Client: An asparagine sits between a glutamate and a leucine at my target site, a polar side chain beside a hydrophobic patch. The target is a ribosomal protein eL8/eL30/eS12/Gadd45 domain-containing protein from Clostridia: MENKQKLLSAVSLCRKAGKLIMGFDAVRESVMSGKAWLVLLAADVSDGTAKRMARTCEDITECRRMPLTQLELCGISYKKVGVYSVLDENLANLCSQYLADEKEENE

My starting design is a 70-residue minibinder: SEEARRENKRRRLLSNPDILEAATRSFAADVRSAIEKGEATREGMERIISSYETTLEHIASMIRTVLALP

Co-folded model of the target and the binder:
Amino acid sequence: MENKQKLLSAVSLCRKAGKLIMGFDAVRESVMSGKAWLVLLAADVSDGTAKRMARTCEDITECRRMPLTQLELCGISYKKVGVYSVLDENLANLCSQYLADEKEENE
Amino acid sequence: SEEARRENKRRRLLSNPDILEAATRSFAADVRSAIEKGEATREGMERIISSYETTLEHIASMIRTVLALP
Repeated sequence: MENKQKLLSAVSLCRKAGKLIMGFDAVRESVMSGKAWLVLLAADVSDGTAKRMARTCEDITECRRMPLTQLELCGISYKKVGVYSVLDENLANLCSQYLADEKEENE
Repeated sequence: SEEARRENKRRRLLSNPDILEAATRSFAADVRSAIEKGEATREGMERIISSYETTLEHIASMIRTVLALP
């Protein structure tokens, strides 16, 4: 719970800083152009979408599924978006820290 | 090398002021918007303030993380 809220606010900070890309095609481009430090998948993105993005990211960019649904992310994206990338190394590391803490604490 | 590590730390530290400026600009915009829309209630303003405080904690954490790098 606490880390989930911190993760949401960290993703919001990414957007405010102009360091968040939203949407499958735009995220794919950010990965292929070498700008993406981390790709984040909403908890409820389809397995097909998750597999396609993981394949895109293979050997290029870390790809992680978040414990945040597309509805929970709606305040950031203002629409239903399941795939995001982070363009700043510091912000990507921050998000990753909160994701690591969620392994066994997600209740 | 040591020179490369030192330059990497400098580069990562320098991005934090830009992130802070963007976040502070967003905070100022949120406060202005709440006032202009007649939504500057205690509850509304506390949510805006709390969001900014959390943002400052994130930035402090990022700076500390960079300072801890070898």

Consultant: That asparagine is N90, and the target's patch includes L13, A17, L91 and L94. Both binder helices meet this surface. Every structure and binding outcome here is computed, not measured.

Client: Binder R12, in the first helix, forms a salt bridge with target E89 and hydrogen bonds with N90. Binder M62, in the second, rests against target N90, L91 and L94. So if I introduce R to S at position 12 and M to E at position 62, does predicted binding go down?

Consultant: Yes, it drops steeply, and no reliable bound arrangement emerges. Losing a salt bridge and putting charge against leucines could both hurt.

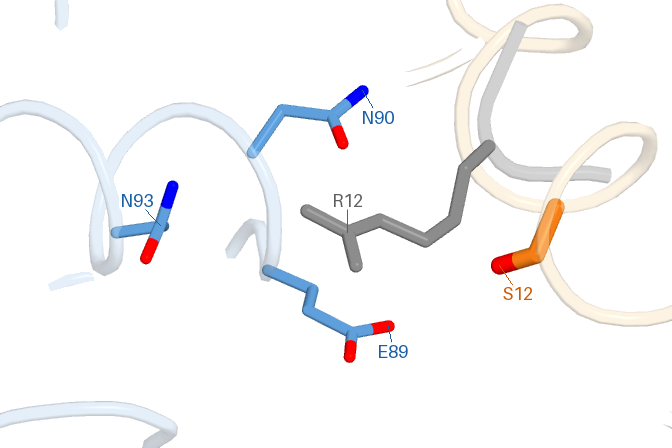
R to S at position 12, overlaid on the earlier pose, with the old side chain gray, the new one orange, and target E89, N90 and N93 blue. Throughout, dashed lines are the polar contacts of just the one model drawn; the description keeps to bonds found in a majority of the models.

Client: Binder N16 only grazes target N90. Does N to R at position 16, with R to M at position 12, strengthen the modelled hold?

Consultant: No, it gets much weaker, and the binder's placement is uncertain. Methionine cannot reproduce arginine's polar side-chain contacts, though the new arginine may also be responsible.

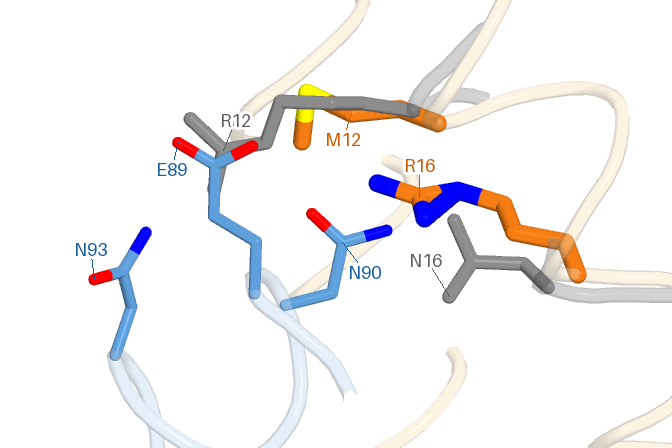
R to M at position 12 and N to R at position 16, with target E89, N90 and N93.

Client: Back at the salt bridge and the leucine contact, do R to D at position 12 and M to L at position 62 reduce predicted binding?

Consultant: Yes, greatly, again without a dependable pose. Leucine stays hydrophobic, so I suspect repulsion between aspartate and target E89, but neither mutation is isolated.

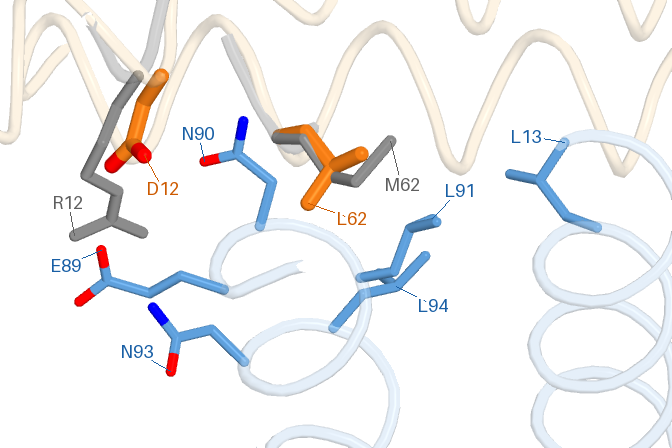
R to D at position 12 and M to L at position 62, with target residues including E89, N90, L91 and L94.

Client: Binder T54, in the second helix, brushes target S9. Is predicted binding preserved, improved or reduced following T to S at position 54 and M to H at position 62?

Consultant: Reduced, by a wide margin, with no trustworthy pose. Binder R12 is intact this time, and a rigid, polar histidine may fit the leucine patch less well than flexible methionine.

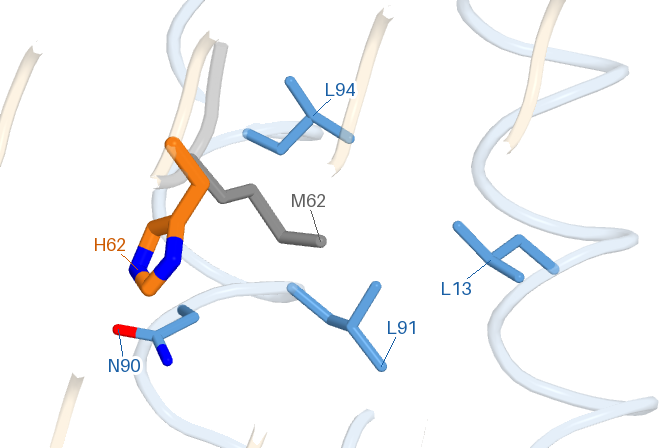
M to H at position 62, overlaid on the earlier pose, with target L13, N90, L91 and L94.

Client: Judge the variant with R to H at position 12 and M to N at position 62: does predicted binding drop?

Consultant: Yes, it drops sharply, and the new contacts are uncertain. Both side chains are shorter and may miss their former partners. The starting design remains the running best.

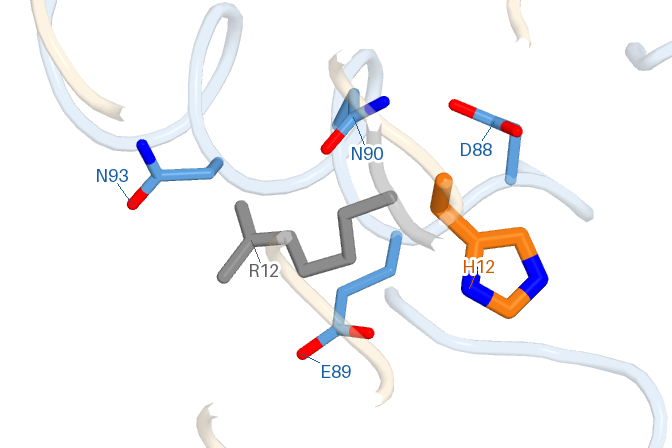
R to H at position 12, overlaid on the earlier pose, with target D88, E89, N90 and N93.

Client: Binder S61, in the second helix, scarcely reaches target L94 and Q97, much as binder N16 skims N90. If I introduce N to L at position 16 and S to H at position 61, does predicted binding go down?

Consultant: No, it goes up greatly, making this the running best. L16 settles against target N90, while H61 meets L94 and hydrogen bonds to Q97. Binder H58 loses contact with target A10. Filling out two marginal contacts probably explains the gain, though I cannot divide the credit.

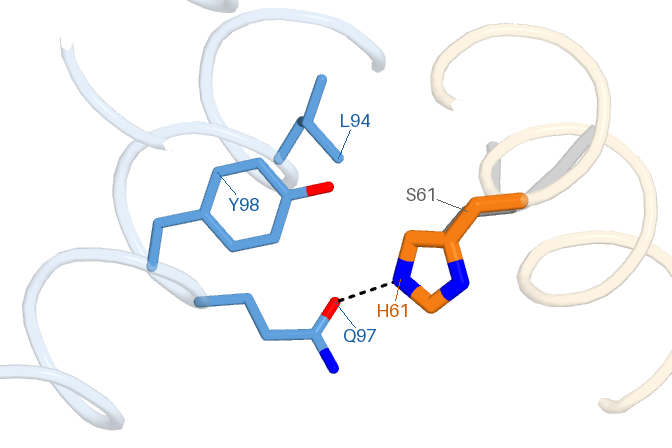
S to H at position 61, with target L94, Q97 and Y98.

Client: In the second helix, binder T55 touches target L13, and binder H58 lies against L13 and L94 while hydrogen bonding to S9 and Y98. Do T to D at position 55 and H to D at position 58 strengthen the modelled hold?

Consultant: Yes, they strengthen it, and both carry forward. D55 still touches target L13 and adds a salt bridge to K16. D58 keeps L94 and the Y98 hydrogen bond but gives up S9 and L13, and binder H61 leaves L94. The new charge pair plausibly outweighs those losses.

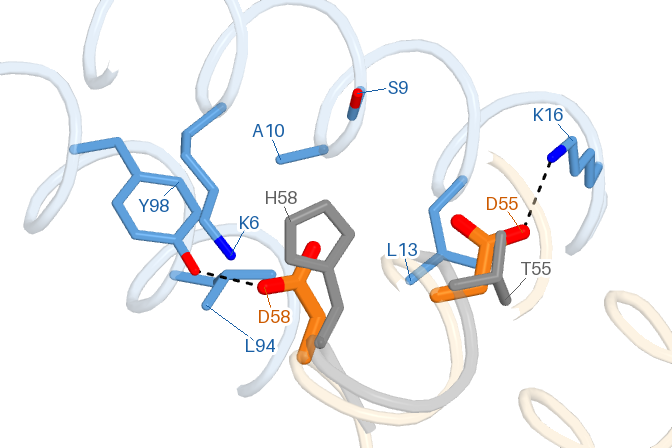
T to D at position 55 and H to D at position 58, with target residues including L13, K16, L94 and Y98.

Client: Binder S15 now hydrogen bonds to target D88 and N90, a helical turn from the arginine that pairs with E89. Do R to E at position 12 and S to Q at position 15 reduce predicted binding?

Consultant: Yes, they reduce it. E12 keeps the backbone hydrogen bond to target N90 but brings negative charge close to E89, and Q15 hardly reaches D88 or N90. Repulsion and lost hydrogen bonds may both contribute.

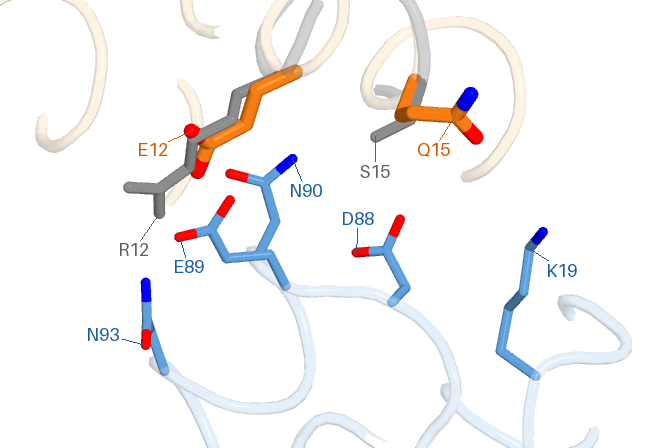
R to E at position 12 and S to Q at position 15, with target residues including D88, E89 and N90.

Client: Binder E2 has no lasting target contact, while S51, in the second helix, hydrogen bonds to target K16. Is predicted binding preserved, improved or reduced following E to P at position 2 and S to D at position 51?

Consultant: Preserved, so the running best stays. Neither new residue holds a steady contact, although binder T54 now touches target M1. An acid near target K16 apparently does not guarantee a salt bridge.

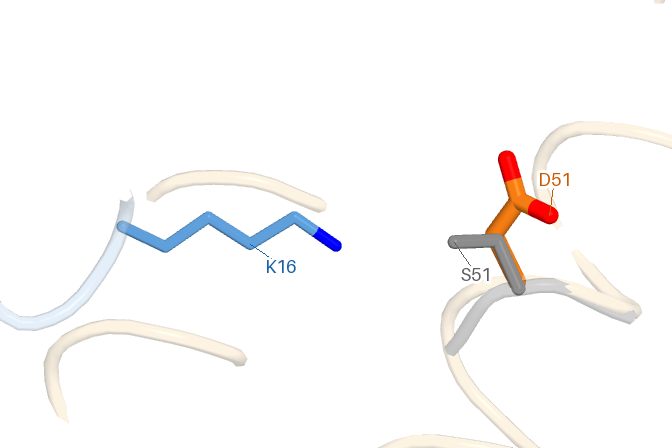
S to D at position 51, with target K16.

Client: Binder R12 still pairs with target E89, and binder H61 hydrogen bonds to Q97. Judge R to Q at position 12 with H to Y at position 61: does predicted binding drop?

Consultant: No, it holds steady, and neither is kept. Q12 loses the salt bridge but retains packing against target E89 and the backbone bond to N90. Y61 lies against L94 and Q97, while binder I19 leaves target A17. Arginine therefore seems replaceable here, perhaps because glutamine avoids repulsion or tyrosine compensates.

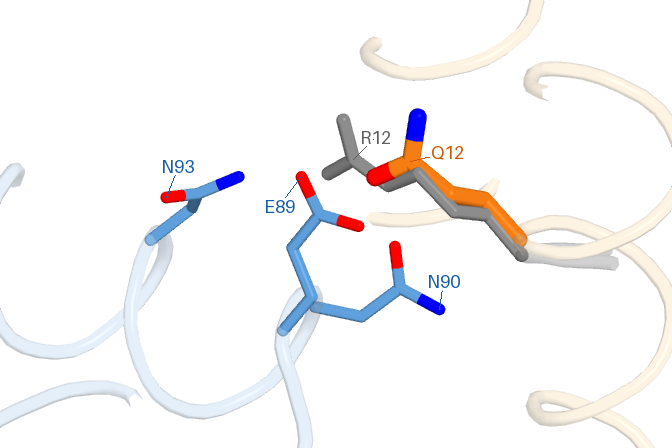
R to Q at position 12, with target E89, N90 and N93.

Client: Binder L14 has no stable target contact, and D58 meets target L94 and Y98. If I introduce L to E at position 14 and D to H at position 58, does predicted binding go down?

Consultant: No, it stays level, leaving the running best unchanged. E14 finds no partner. H58 spreads over target K6, S9, A10, L13, L94 and Y98, and binder H61 regains L94. Broader contact brings no clear gain, which hints that D55 drives the earlier improvement from the two aspartates.

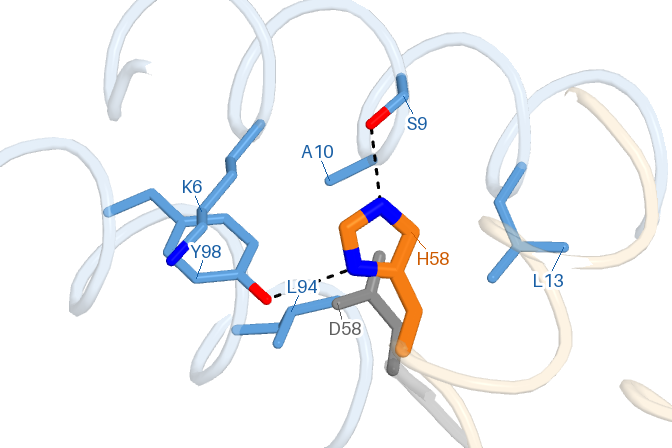
D to H at position 58, with target K6, S9, A10, L13, L94 and Y98.

Client: Neither E2 nor P17, both in the binder's first helix, consistently touches the target. Do E to P at position 2 and P to V at position 17 strengthen the modelled hold?

Consultant: Yes, they strengthen it, and this becomes the running best. The contacts do not explain why: neither new residue engages the target, and binder S15 loses its bond to target N90. Removing a proline from within a helix might steady it, but that is conjecture.

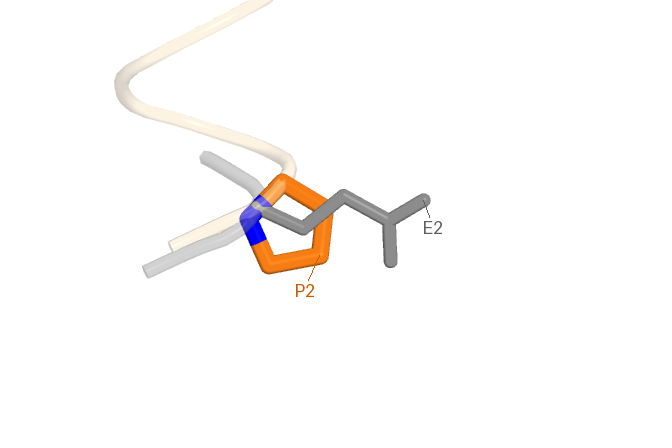
E to P at position 2, with no target residue near enough to draw.

Client: Binder A23, in the first helix, grazes target L13, and binder V66, in the second, grazes N90. Do A to L at position 23 and V to P at position 66 reduce predicted binding?

Consultant: Yes, severely. L23 reaches target L13, but P66 has no steady contact. Binder R12 loses its salt bridge, and binder I19 and D58 lose packing against L13 and Y98, respectively. Proline may distort the second helix, or the larger leucine may crowd the interface.

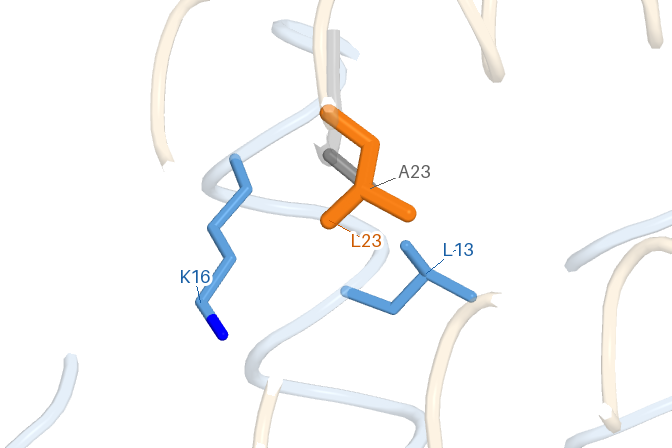
A to L at position 23, with target L13 and K16.

Client: Binder L16 rests on target N90, while binder E21 has no regular partner. Is predicted binding preserved, improved or reduced following L to I at position 16 and E to A at position 21?

Consultant: Preserved, and the running best stands. I16 still covers target N90, and A21 makes no steady contact. A similarly sized aliphatic side chain seems to do the same job.

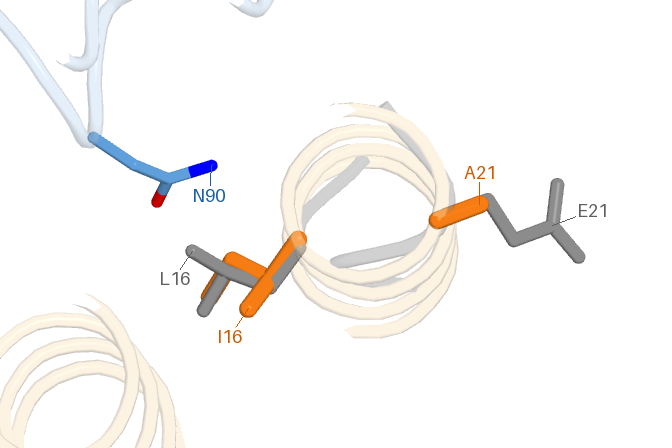
L to I at position 16 and E to A at position 21, with target N90.

Client: Binder I19, in the first helix, nestles among target L13, A17 and L91, and binder D58 contacts L94 and Y98. Judge I to Y at position 19 with D to E at position 58: does predicted binding drop?

Consultant: Yes, it drops a long way. Y19 keeps target A17 and L91 but trades L13 for N90 and a hydrogen bond to D88. Binder S15 loses D88, and binder A22 loses A17. E58 touches target L94 and hydrogen bonds to S9 and Y98. Tyrosine is probably too bulky for isoleucine's place, though glutamate may share the blame.

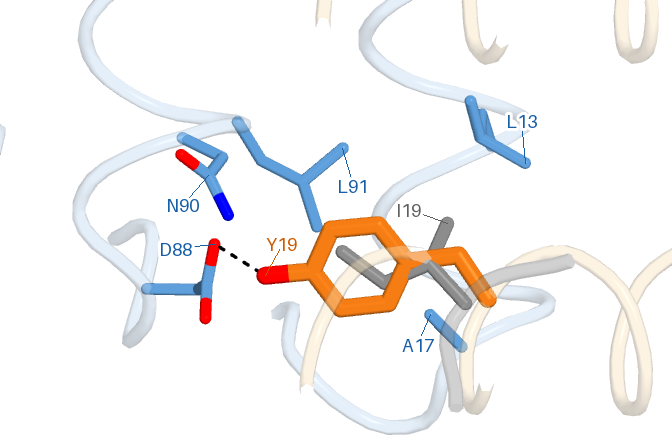
I to Y at position 19, with target L13, A17, D88, N90 and L91.

Client: Binder S51 bonds to target K16, and I59, on the same binder helix, lightly touches L13. If I introduce S to D at position 51 and I to V at position 59, does predicted binding go down?

Consultant: No, it holds steady, and neither carries forward. D51 only brushes target K16, and V59 has no lasting contact, suggesting that both original contacts are minor.

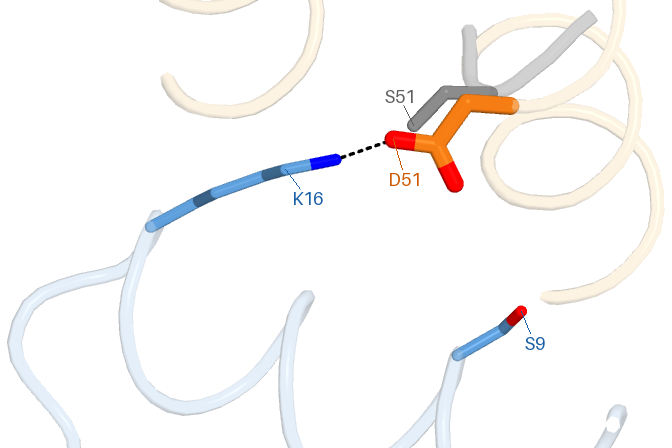
S to D at position 51, with target S9 and K16.

Client: Along the first helix, binder L16 and S26 lie against target N90 and K16, respectively. Do L to F at position 16 and S to T at position 26 strengthen the modelled hold?

Consultant: No, it gets weaker. Both keep their partners, but binder S15 switches its hydrogen bond from target D88 to N90, and binder I19 loses A17. Extra bulk at either position may nudge the helix aside.

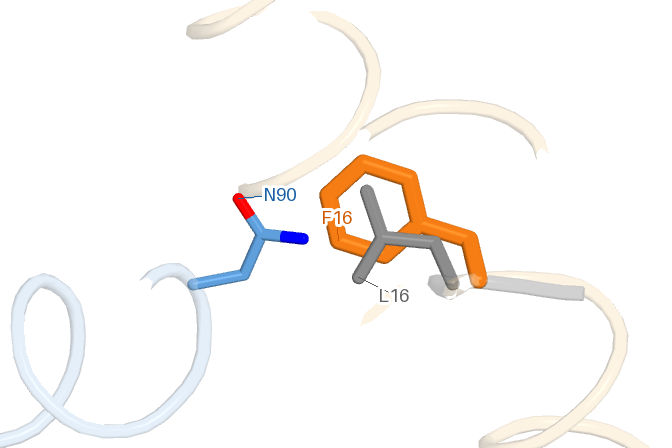
L to F at position 16, with target N90.

Client: Which design is best overall?

Consultant: The one combining E to P at position 2, N to L at position 16, P to V at position 17, T to D at position 55, H to D at position 58 and S to H at position 61. It is predicted to bind far better than the start, with a confidently modelled interface: SPEARRENKRRRLLSLVDILEAATRSFAADVRSAIEKGEATREGMERIISSYETDLEDIAHMIRTVLALP

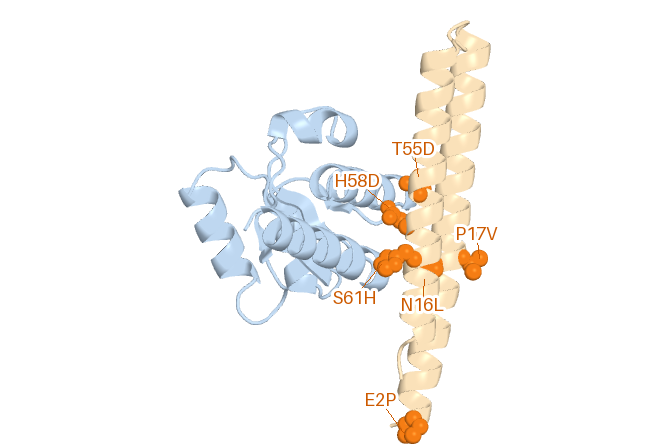
The final complex, with the target pale blue, the binder pale orange, and side chains that differ from the start as orange spheres.

Client: What does this target want from a binder?

Consultant: The predictions favor a hydrophobic center, with binder I19 and M62 covering target L13, A17, L91 and L94, and leucine or isoleucine at position 16 against N90. Around it they favor polar partners: binder D55 for target K16, S15 for D88, and R12 for E89 and N90. Position 58 accepts aspartate or histidine, each bonding to target Y98. Position 61 benefits, it seems, from a ring that reaches target Q97: histidine, or tyrosine in a variant that also has glutamine at 12.

They argue against acids at position 12, polar residues at 62, aromatic bulk at 16 or 19, and proline well inside a helix. Because every variant pairs two mutations, each of these preferences remains an inference.